# Tuning a minibinder against a bacterial anti-sigma-factor antagonist

The target was a bacterial anti-sigma-factor antagonist.

Target sequence: MECTVTHAGSNVHFTVTGKIDEQGAEELKARFLSLDRSAITDAIFDFSDVPHIGSAGIGKLLLFYKELAVSGGVIRIENVSPALYDLFAVLRLDSIFSISKG

Starting binder: SSILEEAKEMLELIKKILDFEVIKIEEEDEDIADVTVKLNGKKLNMMIYKLDDTLTAILDFDTDDGTPITLAFFKEIDSDEIEVKPFKEKLN

Folding the sequences together gives this model.
């Protein structure tokens, strides 16, 4: 897994490439913890090149949501494949994250 | 009740369906528990989270040919019933 982080004001963009397994989840956590999270209104994850996300990755996204919600920030997950979109819906995560297909 | 107590109850119900050993349960947040289980000799991660009145447990593993499999388990807080949904990703 590779992750590029860019800033646009209070928007932070995570461009993610590859499978989000346990190692990938820890890398996402490290990138997230390096940010000034109280300054973020939108954390946007581009999943266009993400074929799969496991339990550890989902857990990290939930933790990011909990931390951002303290200051009113939100998580958006964009360019999600049809298969991952269905997984998020089954897991009822579409009520927590703003999730969109490509 | 705490997420640890709720997770322990859920894990006992899941054990009726799937033969695993609980190695460790950690509270990551008031609504999120990170669980380590041993299933068929392998240590695997299971995430349990609470959303509204529902607990969801997610267990994922790779088959020998590298195909990811996700099992999702659902339990209402005041129920002793578990709903199970498998999800198999297609890698084409």
């Amino acid at each position: 897994m590779e992750c590029t982080v860019t800033h646009a004001g209070s928007n932070v963009h995570f461009t993610v490439t590859g499978k989000i397994d346990e190692q990938g989840a820890e890398e996402l956590k490290a990138r997230f913890l390096s940010l000034d999270r109280s300054a973020i209104t939108d954390a946007i994850f581009d999943f266009s090149d993400v074929p799969h996300i496991g339990s550890a990755g989902i857990g990290k996204l939930l933790l990011f949501y909990k931390e951002l919600a303290v200051s009113g920030g939100v998580i958006r997950i964009e360019n999600v494949s049809p298969a991952l979109y269905d997984l998020f819906a089954v897991l009822r995560l579409d009520s927590i994250f703003s999730i969109s297909k490509g | 009740s705490s997420i640890l107590e709720e997770a322990k109850e859920m894990l006992e119900l899941i054990k009726k369906i799937l033969d695993f050993e609980v190695i460790k349960i950690e509270e990551e947040d008031e609504d999120i528990a990170d669980v380590t289980v041993k299933l068929n000799g392998k240590k695997l991660n299971m995430m349990i989270y609470k959303l509204d009145d529902t607990l969801t447990a997610i267990l994922d593993f790779d088959t020998d040919d590298g195909t990811p499999i996700t099992l999702a388990f659902f339990k209402e807080i005041d129920s002793d019933e578990i709903e199970v949904k498998p999800f198999k990703e297609k890698l084409n």

Every structure and every verdict on binding here came from computation rather than experiment.

## The central strands

Round 1 combined Tyr49Arg and Lys85Leu. On the binder's third strand, Tyr49 had rested against target Leu62 and Leu93 and hydrogen-bonded to the backbone of target Leu91, while Lys85 only grazed target Val90. The pair was predicted to be a large regression from the starting sequence, which remained the working design. Arg49 kept the hydrogen bond and Leu62 but lost Leu93, and Leu85 stayed marginal. A flexible, charged chain was probably a poor substitute for a ring among leucines.

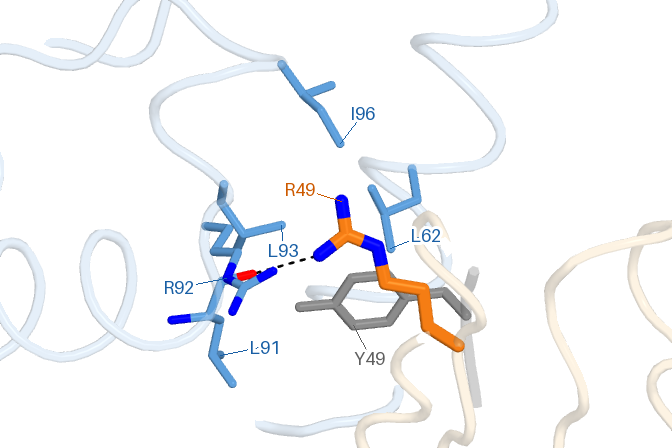
Binder Tyr49Arg near target Leu62, Leu91 and Leu93, with the old side chain gray, the new one orange and the target's residues blue. In every panel, a dashed line is a polar contact in that particular model; a bond that most other predictions lack is treated as absent in the text.

Round 2 made Asp60Phe and Phe74Ile. Asp60, on strand four, had lain against target Gly54 and hydrogen-bonded to the backbone and side chain of target Ser55. Phe74, on strand five, had covered target Val90. In the model, these mutations left the binder far worse at binding. Phe60 touched target His52 and Gly54 but could not replace the hydrogen bonds, and Ile74 scarcely reached Val90. Either loss could have mattered.

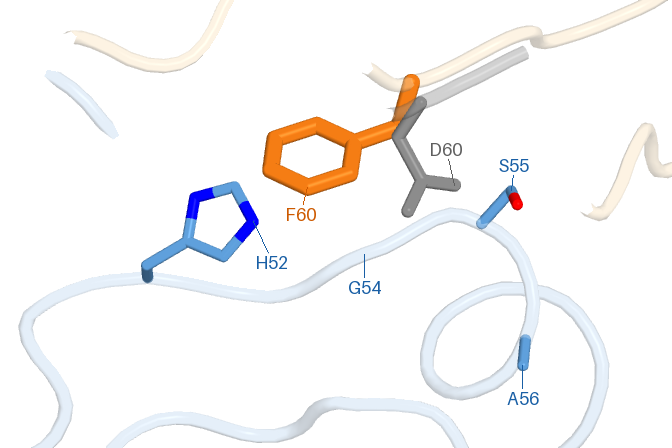
Binder Asp60Phe beside target His52, Gly54 and Ser55.

Round 3 paired Asp62Gln with Ala72Ile. Binder Asp62 had no lasting partner, and Ala72, on strand five, merely brushed target Leu91. Predicted binding stayed about as it was, and neither mutation was kept. Ile72 settled against target Val90 and Leu91, while Gln62 remained unengaged. There seemed to be room for a larger side chain at 72, with no evident reward for filling it.

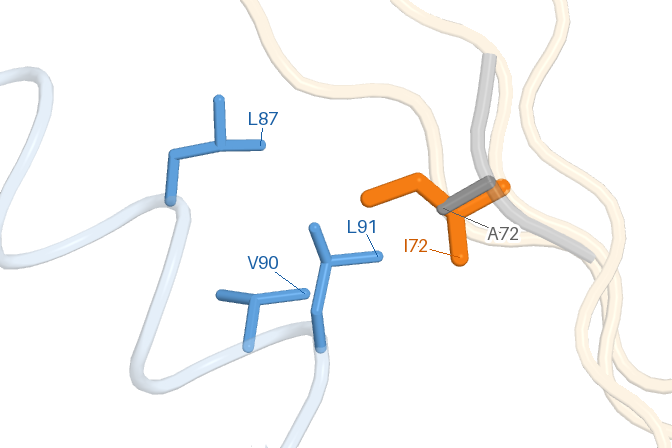
Binder Ala72Ile with target Leu87, Val90 and Leu91.

Round 4 tested Asn45His alone, replacing a third-strand residue that hydrogen-bonded to target Ser55. The binder was expected to be about as potent as the working design, which stayed unchanged. His45 preserved that bonding and added contact with target Glu22 and Ala56, suggesting that asparagine already supplied what was useful here.

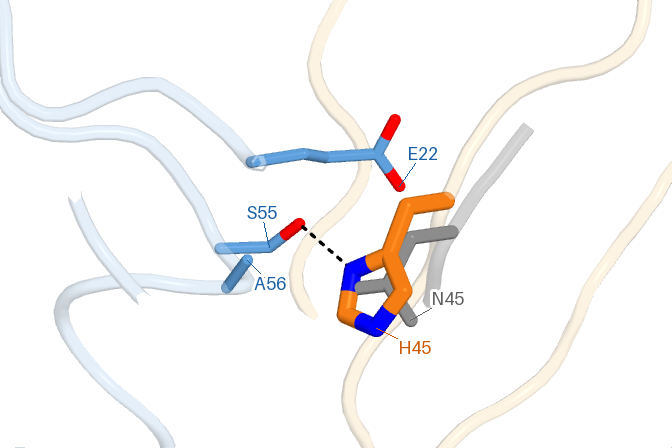
Binder Asn45His with target Glu22, Ser55 and Ala56.

Round 5 introduced Ala72Gly and Phe74Leu, where the alanine had skimmed target Leu91 and the ring had met target Val90. The computed result was a step back from the working design. Gly72 made no persistent contact, and Leu74 only grazed target Val90 and Arg92. Losing the ring's packing was a plausible cause, though glycine also tends to destabilize strands.

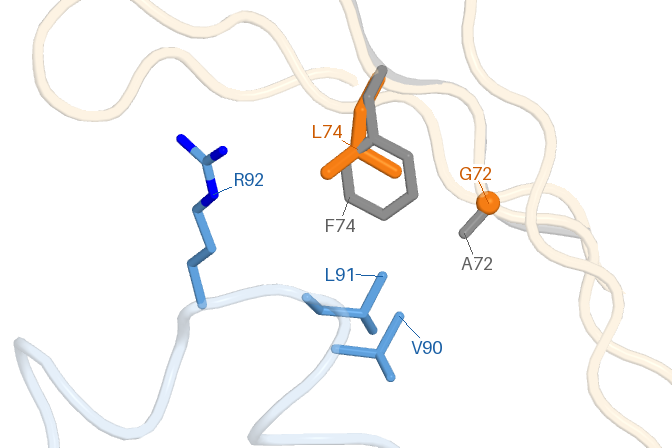
Binder Phe74Leu and Ala72Gly opposite target Val90, Leu91 and Arg92.

## Around target Ser55 and the nearby leucines

Round 6 brought Met46His and Ile58Leu. Met46 had hardly reached target Ser55, whereas binder Ile58, on strand four, sat against the target's Ser55, Ile58 and Leu91. The modelled binder appeared worse at binding. Leu58 kept the same partners and His46 had none, but binder Asn45 and Met47 each lost some contact with Ser55. Either substitution might have shifted the sheet.

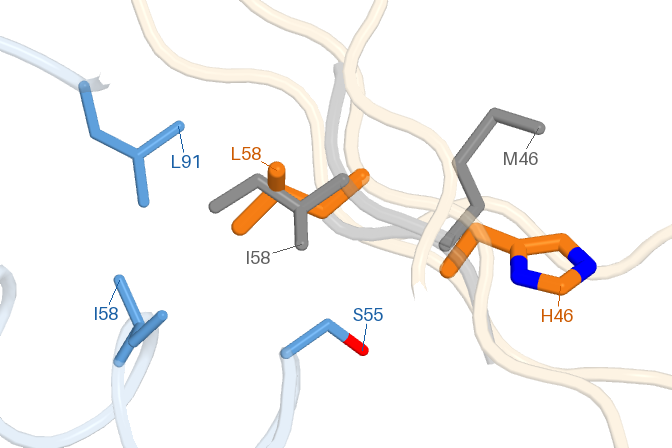
Binder Ile58Leu and Met46His with target Ser55, Ile58 and Leu91.

Round 7 combined Thr54Ala and Asp60Tyr on strand four, where the old residues had hydrogen-bonded to target Arg92 and Ser55, respectively. Together they greatly weakened predicted binding. Ala54 fell out of contact, and Tyr60 retained only target Gly54. As with phenylalanine, a bulky ring seemed unable to stand in for the compact carboxylate, although the threonine's share could not be separated out.

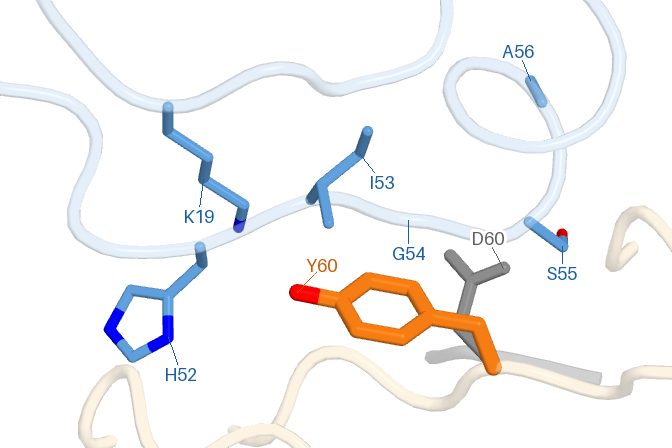
Binder Asp60Tyr near target His52, Gly54 and Ser55.

Round 8 made Glu30Tyr, at a loop position just within reach of target Lys66, and Ile58Lys, where the isoleucine had met target Ser55, Ile58 and Leu91. The prediction was a far less potent binder. Tyr30 hydrogen-bonded to Lys66, and Lys58 kept its neighbors while reaching target Leu87. The added contacts probably could not pay for placing a charge among hydrophobic side chains.

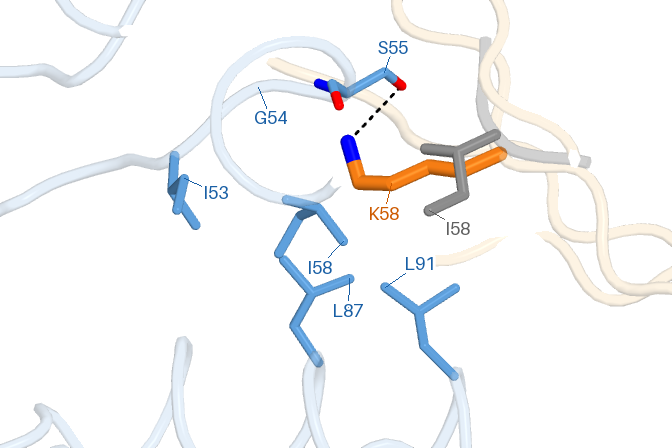
Binder Ile58Lys among target Ser55, Ile58, Leu87 and Leu91.

Round 9 tried Tyr49Glu alone, removing the ring that had engaged target Leu62, Leu93 and the Leu91 backbone. This was computed as a large regression from the working design. Glu49 held on only to Leu62. Charges of either sign had now fared badly here, suggesting a preference for a broad, uncharged side chain.

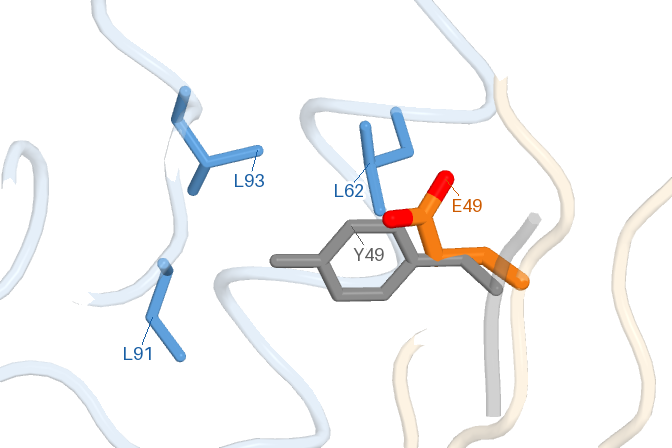
Binder Tyr49Glu facing target Leu62, Leu91 and Leu93.

## The target's His52 loop and Val90 patch

Round 10 made Pro68Ser on strand five, where proline had leaned on target His52. In the model, the binder came out better at binding, and this became the working design. Ser68 hydrogen-bonded to His52, and the binder's own Leu91 came against target Lys19 and His52. Serine may have helped both by offering a polar partner and by relieving a strand of proline's constraints.

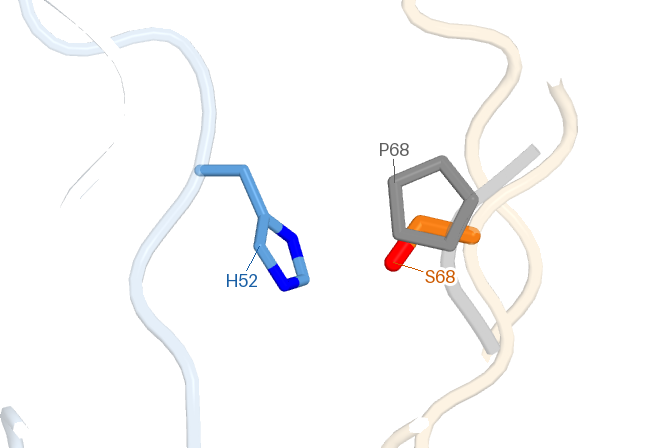
Binder Pro68Ser next to target His52.

Round 11 applied Asp60Lys and Ser68Ala to that design, replacing the hydrogen-bond partners of target Ser55 and His52. The mutations weakened predicted binding. Lys60 bonded to the backbone of target Ile53 instead, Ala68 lost touch with the target, and a salt bridge from binder Asp62 to target Lys19 disappeared. The new bond apparently did not compensate for the disrupted polar network.

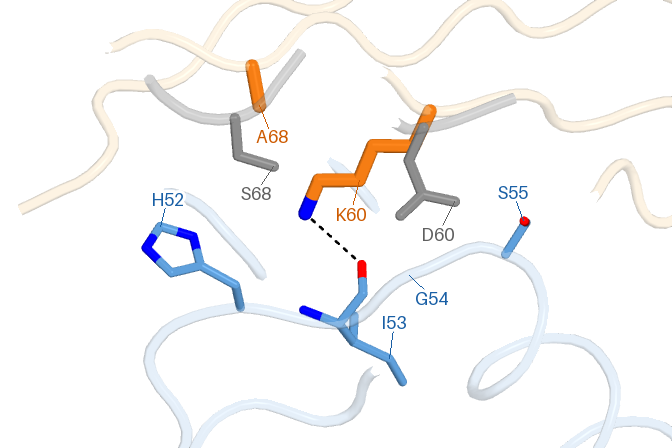
Binder Asp60Lys and Ser68Ala along target His52, Ile53, Gly54 and Ser55.

Round 12 tested Phe74Val by itself, shortening the side chain that lay on target Val90. The binder was expected to be less potent than the working design. Val74 made no sustained contact, and binder Ser68 lost its bond to target His52. Taken with the isoleucine and leucine variants, this suggested that the position needed phenylalanine's reach as well as its hydrophobicity.

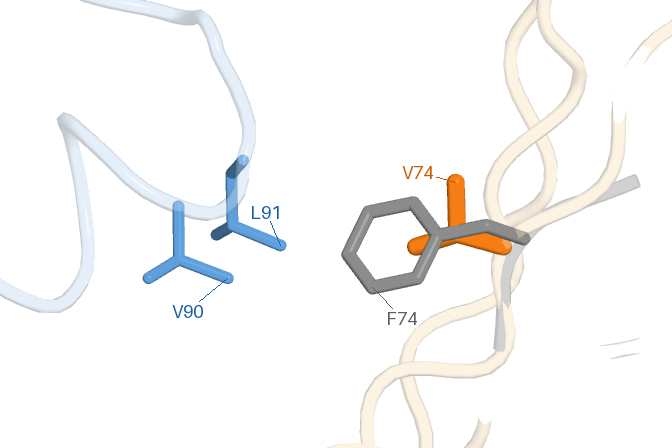
Binder Phe74Val opposite target Val90 and Leu91.

Round 13 made Asp60Glu, adding a methylene to the residue that touched target Gly54 and bonded to Ser55. The prediction was a regression from the working design. Glu60 left Ser55 and bonded to target His52, which lost its bond to binder Ser68. Since the charge was unchanged, aspartate's length was probably what placed the carboxylate so well at the start of the target helix.

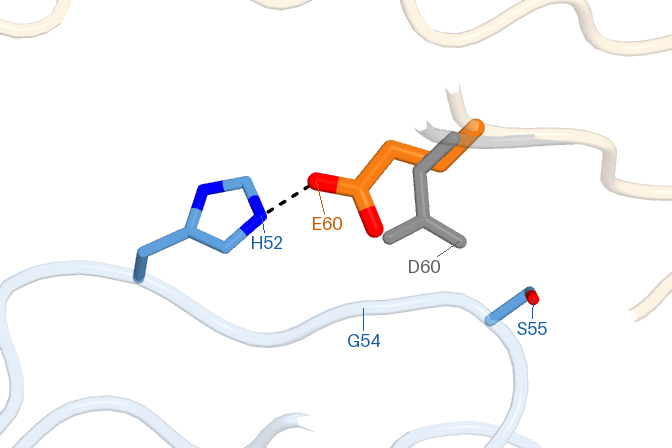
Binder Asp60Glu beside target His52, Gly54 and Ser55.

## The helical face and its rim

Round 14 paired Glu28Asp, on the first strand against target Leu63, with Lys85Arg, on the sixth at the fringe of target Val90. Computed binding was essentially unchanged, and neither was carried forward. Asp28 still met Leu63, and Arg85 lay more fully on Val90. Both swaps preserved charge, which may explain the tolerance.

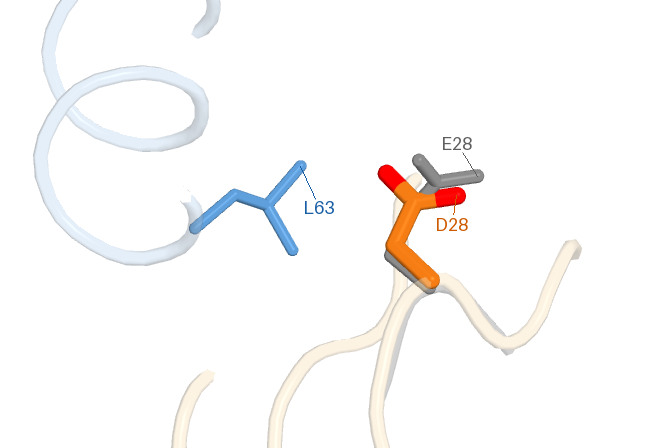
Binder Glu28Asp next to target Leu63.

Round 15 introduced Tyr49Met and Ala72Met. The tyrosine had spanned target Leu62 and Leu93 and bonded to the backbone of target Leu91, a residue the alanine only brushed. The pair was predicted to render the binder far less potent. Met49 touched those leucines without the hydrogen bond, and Met72 met target Val90 and Leu91, while binder Phe74 and Phe87 lost Val90. Methionine may have lacked the ring's shape at 49, crowded its neighbors at 72, or both.

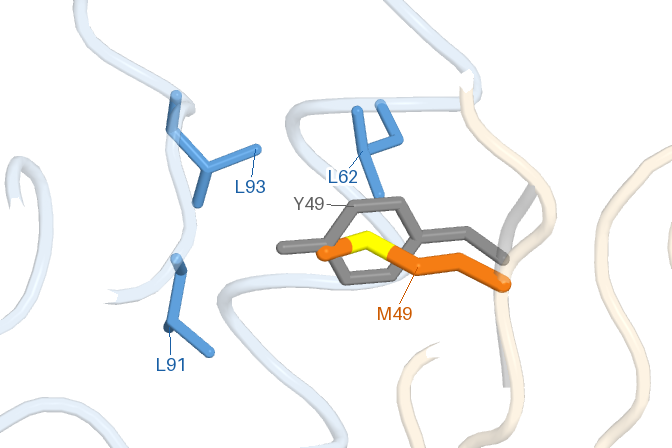
Binder Tyr49Met among target Leu62, Leu91 and Leu93.

Round 16 combined Met47Val and Leu51Arg on strand three. Met47 had rested on target Ser55 and Gly59, and Leu51 on target Arg92 and Ile96, with its backbone bonded to Arg92. The pair was a predicted improvement on the working design, and both were kept.

Val47 retained its partners, while Arg51 gave up Arg92, kept Ile96 and hydrogen-bonded to the backbone and side chain of target Ser95. Salt bridges formed from binder Glu28 to target Lys29 and Lys60, and from binder Glu30 to target Lys66. Valine's liking for strands and arginine's polar reach could each have contributed. Binder Tyr49 lost target Leu93 and its bond to Leu91, so its value may have lain mainly in how the ring fitted against Leu62.

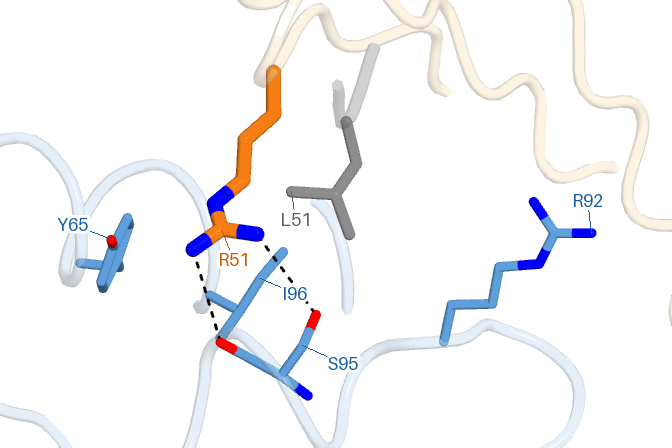
Binder Leu51Arg near target Tyr65, Arg92, Ser95 and Ile96.

## The whole interface

The best design carried Met47Val, Leu51Arg and Pro68Ser. It was predicted to bind far better than the start, with a confidently modelled interface.

Final binder: SSILEEAKEMLELIKKILDFEVIKIEEEDEDIADVTVKLNGKKLNMVIYKRDDTLTAILDFDTDDGTSITLAFFKEIDSDEIEVKPFKEKLN

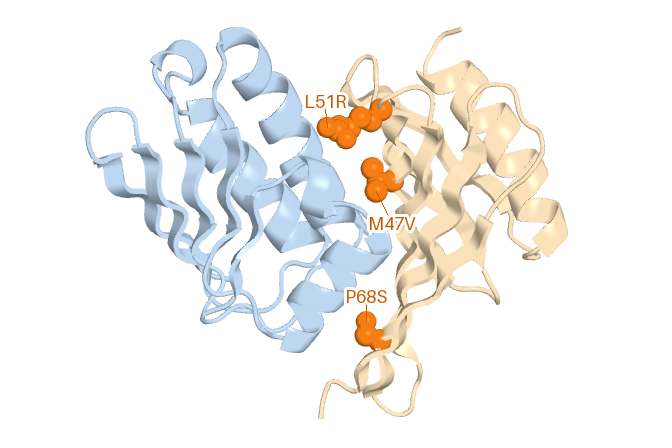
The final complex, with the target pale blue, the binder pale orange and the side chains changed by Met47Val, Leu51Arg and Pro68Ser as orange spheres.

For this target, the predictions favored a sheet with an uncharged center: binder Tyr49 against target Leu62, binder Ile58 against target Ile58 and Leu91, and a phenylalanine at 74 long enough to reach the target's Val90 to Arg92 stretch. Beside that center, they favored precisely placed polar groups, with Asp60 and an asparagine or histidine at 45 bonding to target Ser55, and Ser68 to target His52. Val47 and Arg51 were favored as a pair, and acidic residues at binder positions 28 to 31 complemented the target's lysines.

The predictions argued against charge at binder positions 49 and 58, smaller aliphatic residues at 74, and every replacement tried for Asp60, even glutamate.